# Designing a nanobody against a DUF2294 family protein

Target, a DUF2294 family protein from an Anaerolineales bacterium, possibly a single domain of it: MGDELVLADDVLTAVAADVLSAWQRNHGTENGRAHTVVGPEEIVVVIEDAFSRGELALAAQQPDDPLFARYVQQLLQHVCTEQRARLAVATGRPVVSTGVTTDPAAGWAICFFKLGKR

Starting nanobody (VHH): QVQLQESGGGLVQAGGSLRLSCAASGGTFNINAMAWFRQAPGKAREFAAGIWWDDGDTDYEDSVKGRFTISRDNAKNTMYLQMNSLKPEDTAVYYCAANVRIYDDYGDLLKNSLYWGKGTQVTVSS

Structure prediction before any mutation:
Amino acid sequence: MGDELVLADDVLTAVAADVLSAWQRNHGTENGRAHTVVGPEEIVVVIEDAFSRGELALAAQQPDDPLFARYVQQLLQHVCTEQRARLAVATGRPVVSTGVTTDPAAGWAICFFKLGKR
Amino acid sequence: QVQLQESGGGLVQAGGSLRLSCAASGGTFNINAMAWFRQAPGKAREFAAGIWWDDGDTDYEDSVKGRFTISRDNAKNTMYLQMNSLKPEDTAVYYCAANVRIYDDYGDLLKNSLYWGKGTQVTVSS
């Protein structure tokens, strides 16, 4: 029973802010806001308004273009992977896996972190 | 409830060394991990080095690997950061952070809380 993830509210806020800040730096924008969703052994950071207006326009006009989708996914994966050490300190558990998904047309990006035991 | 007190900051010439300390105190607590973060002027607060309290396993940001060494003294509830070969780019306020496990009366984990120190200034002159 004691292996579920239980985090204080300020930890949740800090995790979201850290991931958002990293995305903004690597993506070259000041767009976005983020929040953290916590599962039993998972942390999900949702970034809303994550893309520039030009990126949103491109995604809306060419939803089947795999090059743009691949680029933004690879960039987000880099950003989320670089957050592992910081997240481990904030949550008190190691990060054993990361994943990402994006929906540029809807304007959101998601980092998924699977946590291990310590 | 938990208090973190940093010390050891100051002014040093490029190529020099400093040793930071962070002592944890304030009632009963169970440290899981501690870390140093730093915030340079105009930049976000960023992870520099961390240490797991139980086995001493460490992690470092790439820019400090080989120059900074984090360590701990369990008996004193104190974490250290030995900073060697300092560069002007290392100029920042250095903050101590601690992840602390809080348990209920039945011994079950209630939550993890993250505590911060007030920070200590490190200035590296050219």

The site centred on the target's helical stretch from A85 to T91 and the loop after it, G92, R93 and P94. It also took in the N-terminal loop around V6, L7 and A8, along with R25 and R118. It thus offered small hydrophobic side chains, accessible backbone and positively charged arginines.

All the complexes described here were modelled, and every binding outcome is a prediction drawn from them. Numbering is sequential along each chain and follows no antibody scheme. Each candidate carried one replacement in the nanobody and was compared with the incumbent, the best design up to that point.

## A35I

The nanobody's A35, in CDR1, rested against the target's V89. With isoleucine there, predicted binding was much weaker, and the candidate could not be placed reliably on the target. Alanine probably fits a tight space that cannot take a larger, branched side chain, however hydrophobic.

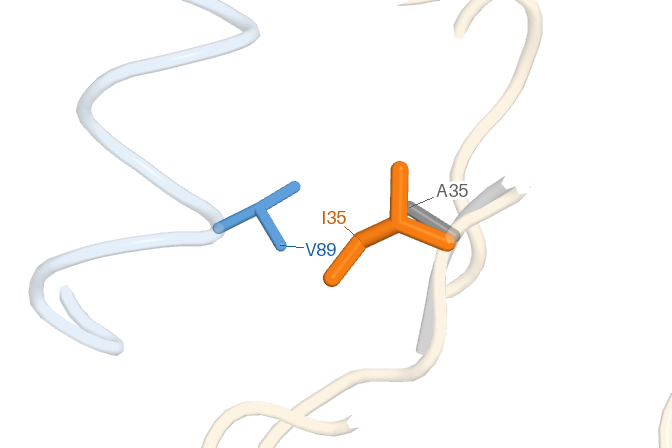
A35I beside target V89, laid onto the incumbent's pose, with the old side chain gray, the new one orange and target residues blue. Each close-up shows one of several predicted models, with close polar atoms joined by dashes; the text follows the consensus of the predictions, so the two can differ.

## W52F

W52, in CDR2, lay across the target's A88, G92, R93, P94 and R118. Phenylalanine weakened predicted binding and left the binding mode uncertain. It kept an aromatic face, but a single ring presumably covers less of this patch than the indole does.

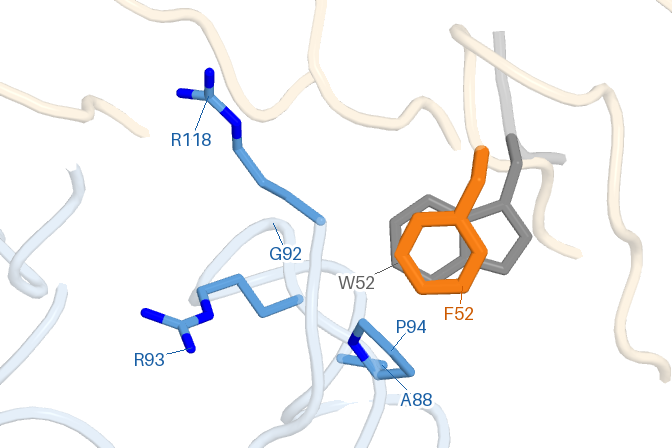
W52F with target A88, G92, R93, P94 and R118.

## N32D

In CDR1, N32 touched the target's G92 and hydrogen-bonded to its backbone. The aspartate candidate had far weaker predicted binding, with no dependable pose. The two side chains are nearly the same shape, so the likely trouble was putting a negative charge, which is costly to desolvate, against the target's backbone.

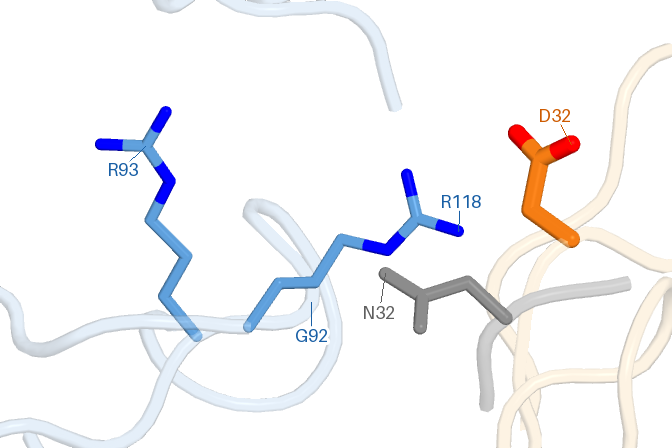
N32D near target G92, R93 and R118.

## W52D

This candidate put aspartate in place of the tryptophan covering target A88, G92, R93, P94 and R118. Predicted binding fell sharply, and no convincing complex emerged. An acid might seem suited to the neighbouring arginines, but it probably could not make up for the loss of a broad packing surface.

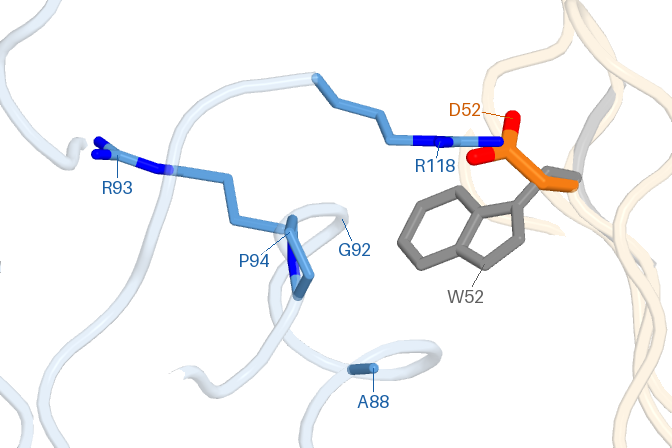
W52D, laid onto the incumbent's pose, with target A88, G92, R93, P94 and R118.

## W52H

Histidine was next to replace W52 over the same patch of the target. Much weaker predicted binding followed, again without a trustworthy pose. Its ring is small and polar, and together the three replacements suggested that both size and hydrophobic character mattered here.

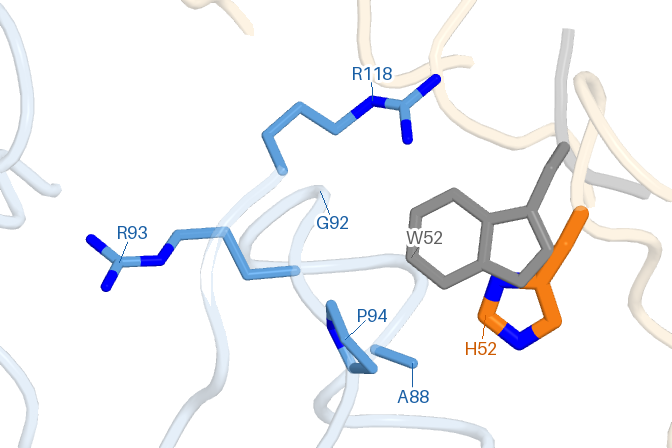
W52H with target A88, G92, R93, P94 and R118.

## L109R

L109, in CDR3, only grazed the target's G2. Arginine made predicted binding far weaker, and the nanobody's placement became unclear. So slight a contact does not explain the loss, though a long, positive side chain may be unwelcome near the target's arginines.

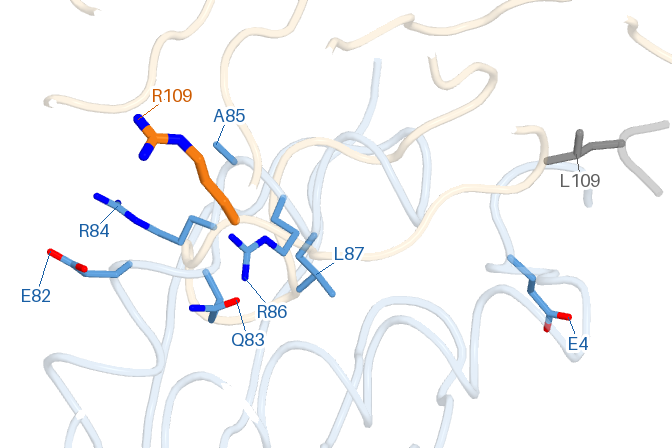
L109R, laid onto the incumbent's pose, with target E4 and the stretch from E82 to L87.

## N99L

The CDR3 residue N99 hydrogen-bonded to the backbone of target V89 and A90 and sat against G92. Predicted binding was much weaker with leucine, and the pose was unresolved. Backbone carbonyls at the end of a helix lack their usual partners. An amide can satisfy them, whereas leucine would probably bury them unpaired.

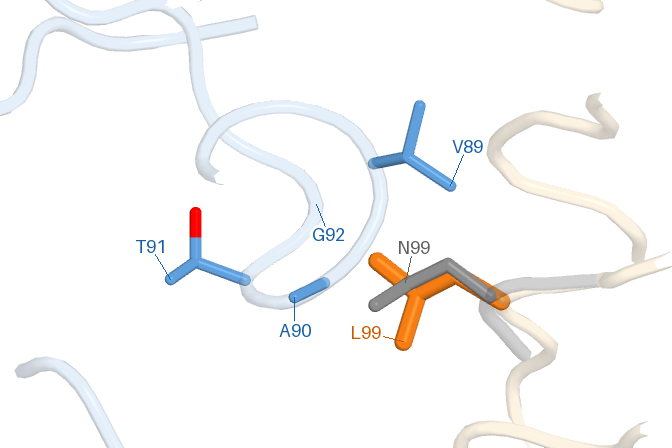
N99L, laid onto the incumbent's pose, with target V89, A90, T91 and G92.

## R101M

R101, also in CDR3, made no consistent contact with the target. Changing it to methionine gave weaker predicted binding and no reliable docking. The contacts offered no explanation, although the arginine may have helped organise the nanobody's own loops.

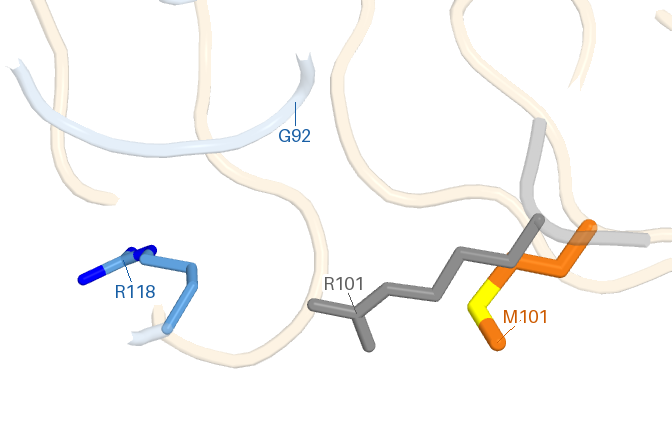
R101M with target G92 and R118.

## L109P

Proline now replaced L109, the leucine that brushed target G2. Predicted binding was stronger, and this candidate became the incumbent.

P109 itself had no lasting contact with the target in this model. Elsewhere, the nanobody's N32 lost its hydrogen bond and packing with G92, and its framework residue F47 lost contact with V89. The contacts therefore did not explain the gain. Proline restricts the backbone and may have favoured a CDR3 shape suited to binding, something neither leucine nor arginine would enforce.

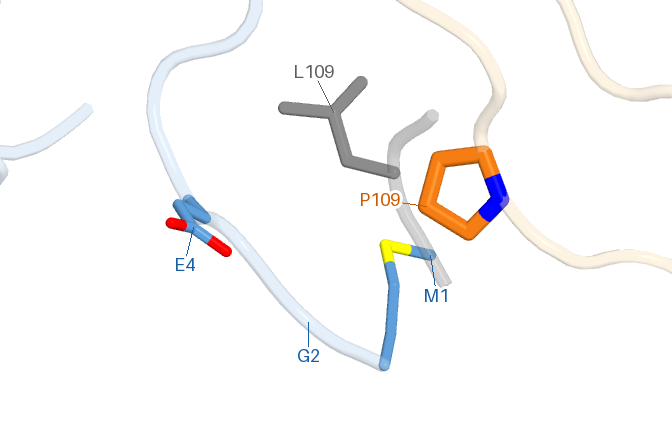
L109P near target M1, G2 and E4.

## L110I

On the incumbent, now carrying P109, the neighbouring L110 lightly touched the target's V6. Its isomer isoleucine left predicted binding far weaker and the pose in doubt. That marginal contact hardly accounts for it. Leucine's particular shape may instead support the fold of CDR3.

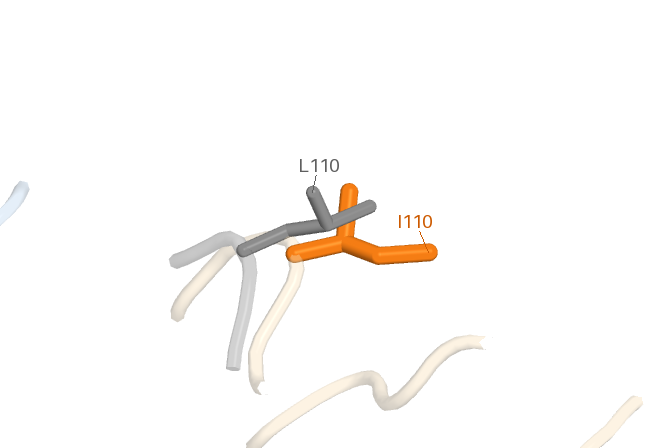
L110I, laid onto the incumbent's pose, with no target residue close enough to be drawn.

## D55E

D55, in CDR2, formed a salt bridge with the target's R118. Glutamate produced a large drop in predicted binding, and no well-defined complex was found. The charge was unchanged, so the extra methylene probably misplaced the carboxylate or disturbed the loop.

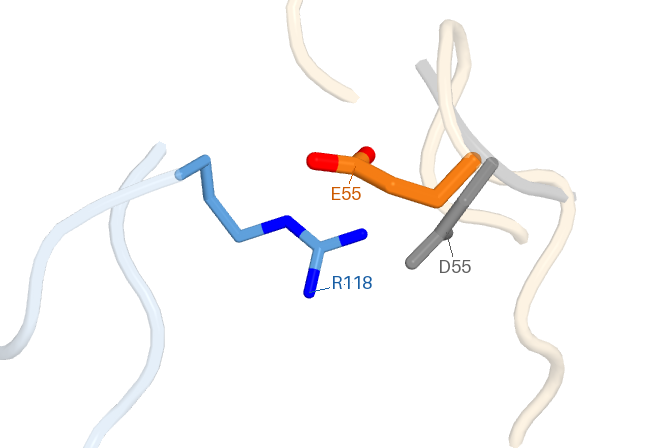
D55E, laid onto the incumbent's pose, with target R118.

## N32Q

In the incumbent, N32 made only a glancing contact with target G92. With glutamine, predicted binding was much weaker and the orientation uncertain. Since the hydrogen bond had already gone, its loss could not be the reason. Taken with N32D, the result suggested that this position needs a side chain that is both short and neutral.

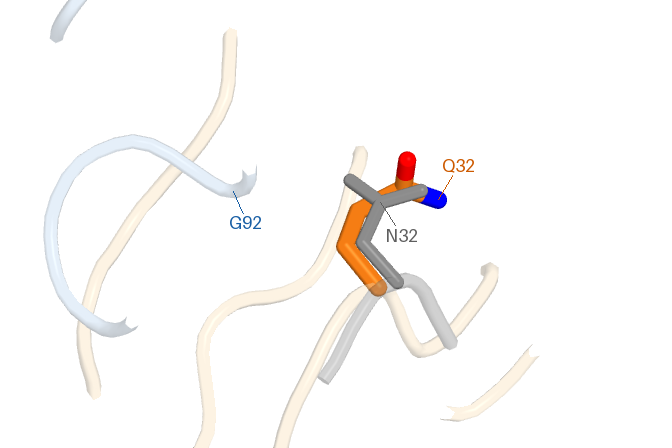
N32Q beside target G92.

## L110F

Phenylalanine was substituted for L110, which skimmed the target's V6. This candidate had far weaker predicted binding and no credible pose. With both a β-branched and an aromatic side chain disfavoured, hydrophobicity alone seemed insufficient, consistent with a shape-specific role within the loop.

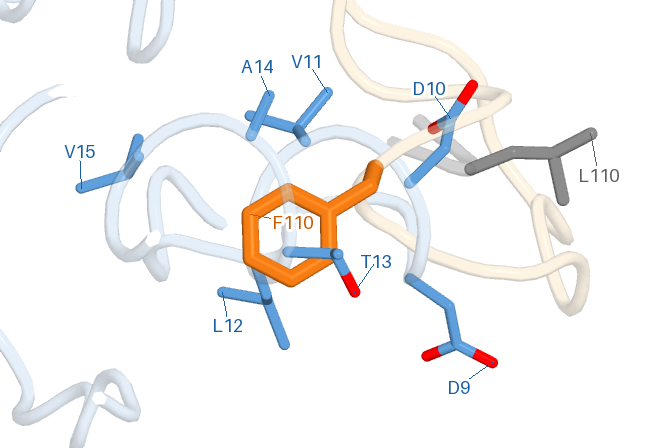
L110F, laid onto the incumbent's pose, with the target stretch from D9 to V15.

## W52F with P109 present

W52 still covered target A88, G92, R93, P94 and R118 when phenylalanine was tried in the proline background. Predicted binding was weaker, as before, and the placement ambiguous. The change in CDR3 had apparently not relieved the need for the larger ring.

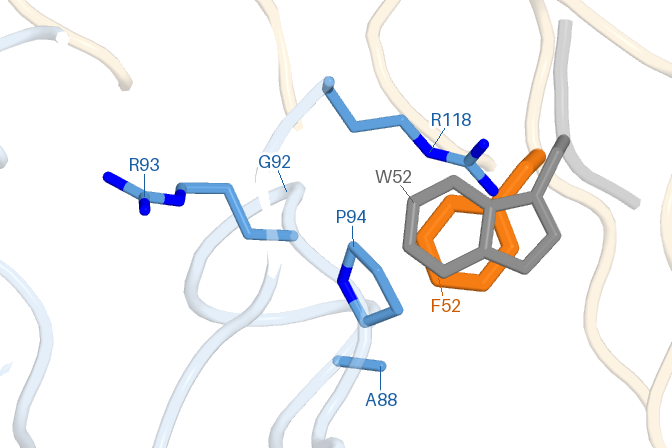
W52F in the P109 background, with target A88, G92, R93, P94 and R118.

## K111Y

K111, in CDR3, leaned on the target's V6. Tyrosine made predicted binding much stronger, and the candidate took over as incumbent, carrying both P109 and Y111.

Y111 kept the V6 contact and extended it to L7 and A8, while the nanobody's F47 regained its packing against V89. A broad, fairly rigid ring probably suits this hydrophobic stretch better than a flexible chain with a charged tip. It also lay next to the nanobody's N112, which paired backbone to backbone with V6 and A8, and it may have steadied that pairing.

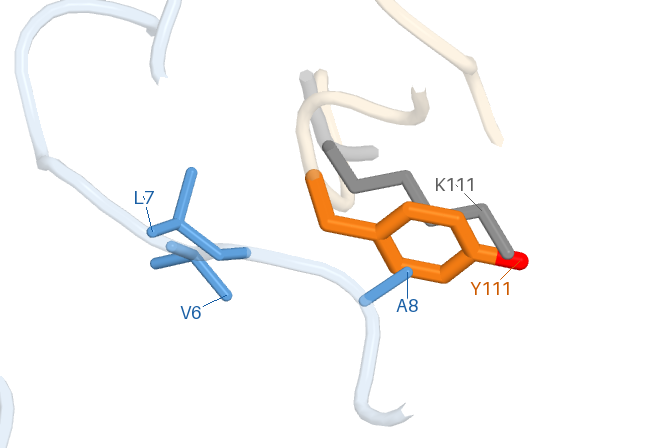
K111Y with target V6, L7 and A8.

## D54T

D54, in CDR2, shared the target's R118 with D55 through a salt bridge of its own. Threonine resulted in weaker predicted binding, so the incumbent stayed. T54 made no persistent target contact, and the nanobody's D57 formed a salt bridge with R118 instead. That substitute apparently did not fully compensate, perhaps because D54 was better positioned.

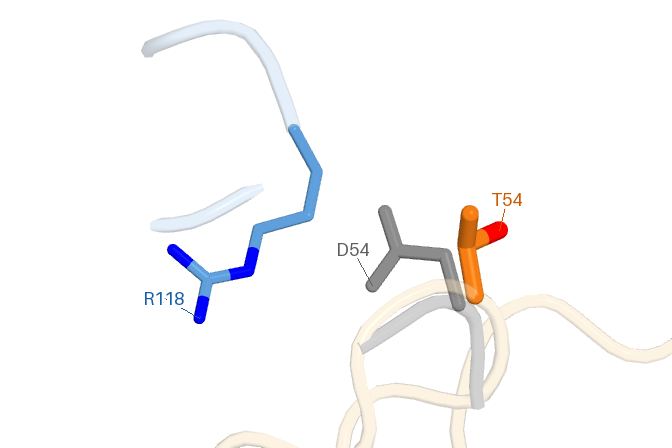
D54T near target R118.

## D55N

Asparagine replaced D55, the other salt-bridge partner of target R118. Predicted binding was far weaker. N55 still hydrogen-bonded to R118, but a neutral amide cannot form an ion pair. Glutamate had kept the charge and asparagine the size, so the position appeared to need both.

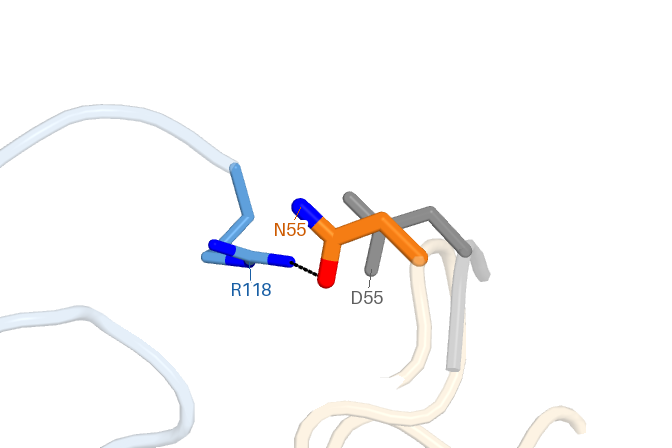
D55N with target R118.

## The resulting design

The best design carried L109P and K111Y. Its predicted binding was much stronger than that of the starting nanobody, and its interface was modelled with moderate confidence. In that model, P109 rested against the target's G2.

Final nanobody: QVQLQESGGGLVQAGGSLRLSCAASGGTFNINAMAWFRQAPGKAREFAAGIWWDDGDTDYEDSVKGRFTISRDNAKNTMYLQMNSLKPEDTAVYYCAANVRIYDDYGDPLYNSLYWGKGTQVTVSS

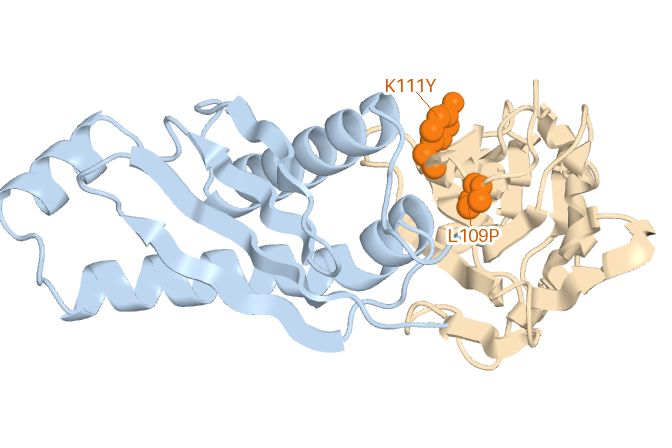
The whole final complex, with the target pale blue, the nanobody pale orange and the side chains that differ from the start as orange spheres.

## What this target wants from a binder

At the target's V6, L7 and A8, the predictions favoured tyrosine over lysine at nanobody position 111, with proline at 109, probably for loop shape. Around the helix end, they favoured a small alanine at 35 against V89, asparagine at 99 to meet the V89 and A90 backbone, and tryptophan at 52 across A88, G92, R93, P94 and R118. For R118 itself, they favoured aspartates at both 54 and 55.

The modelled interface also relied on N112 for backbone pairing, and on F37, F47 and L114 for hydrophobic packing on the helix, though none of these was varied.

The predictions argued against added bulk at 35, smaller side chains at 52, a nonpolar residue at 99, arginine at 109, a neutral residue at 54 or 55, and a longer acid at 55. They also favoured keeping N32, R101 and L110, where sparse contact with the target did not mean that a residue was free to change.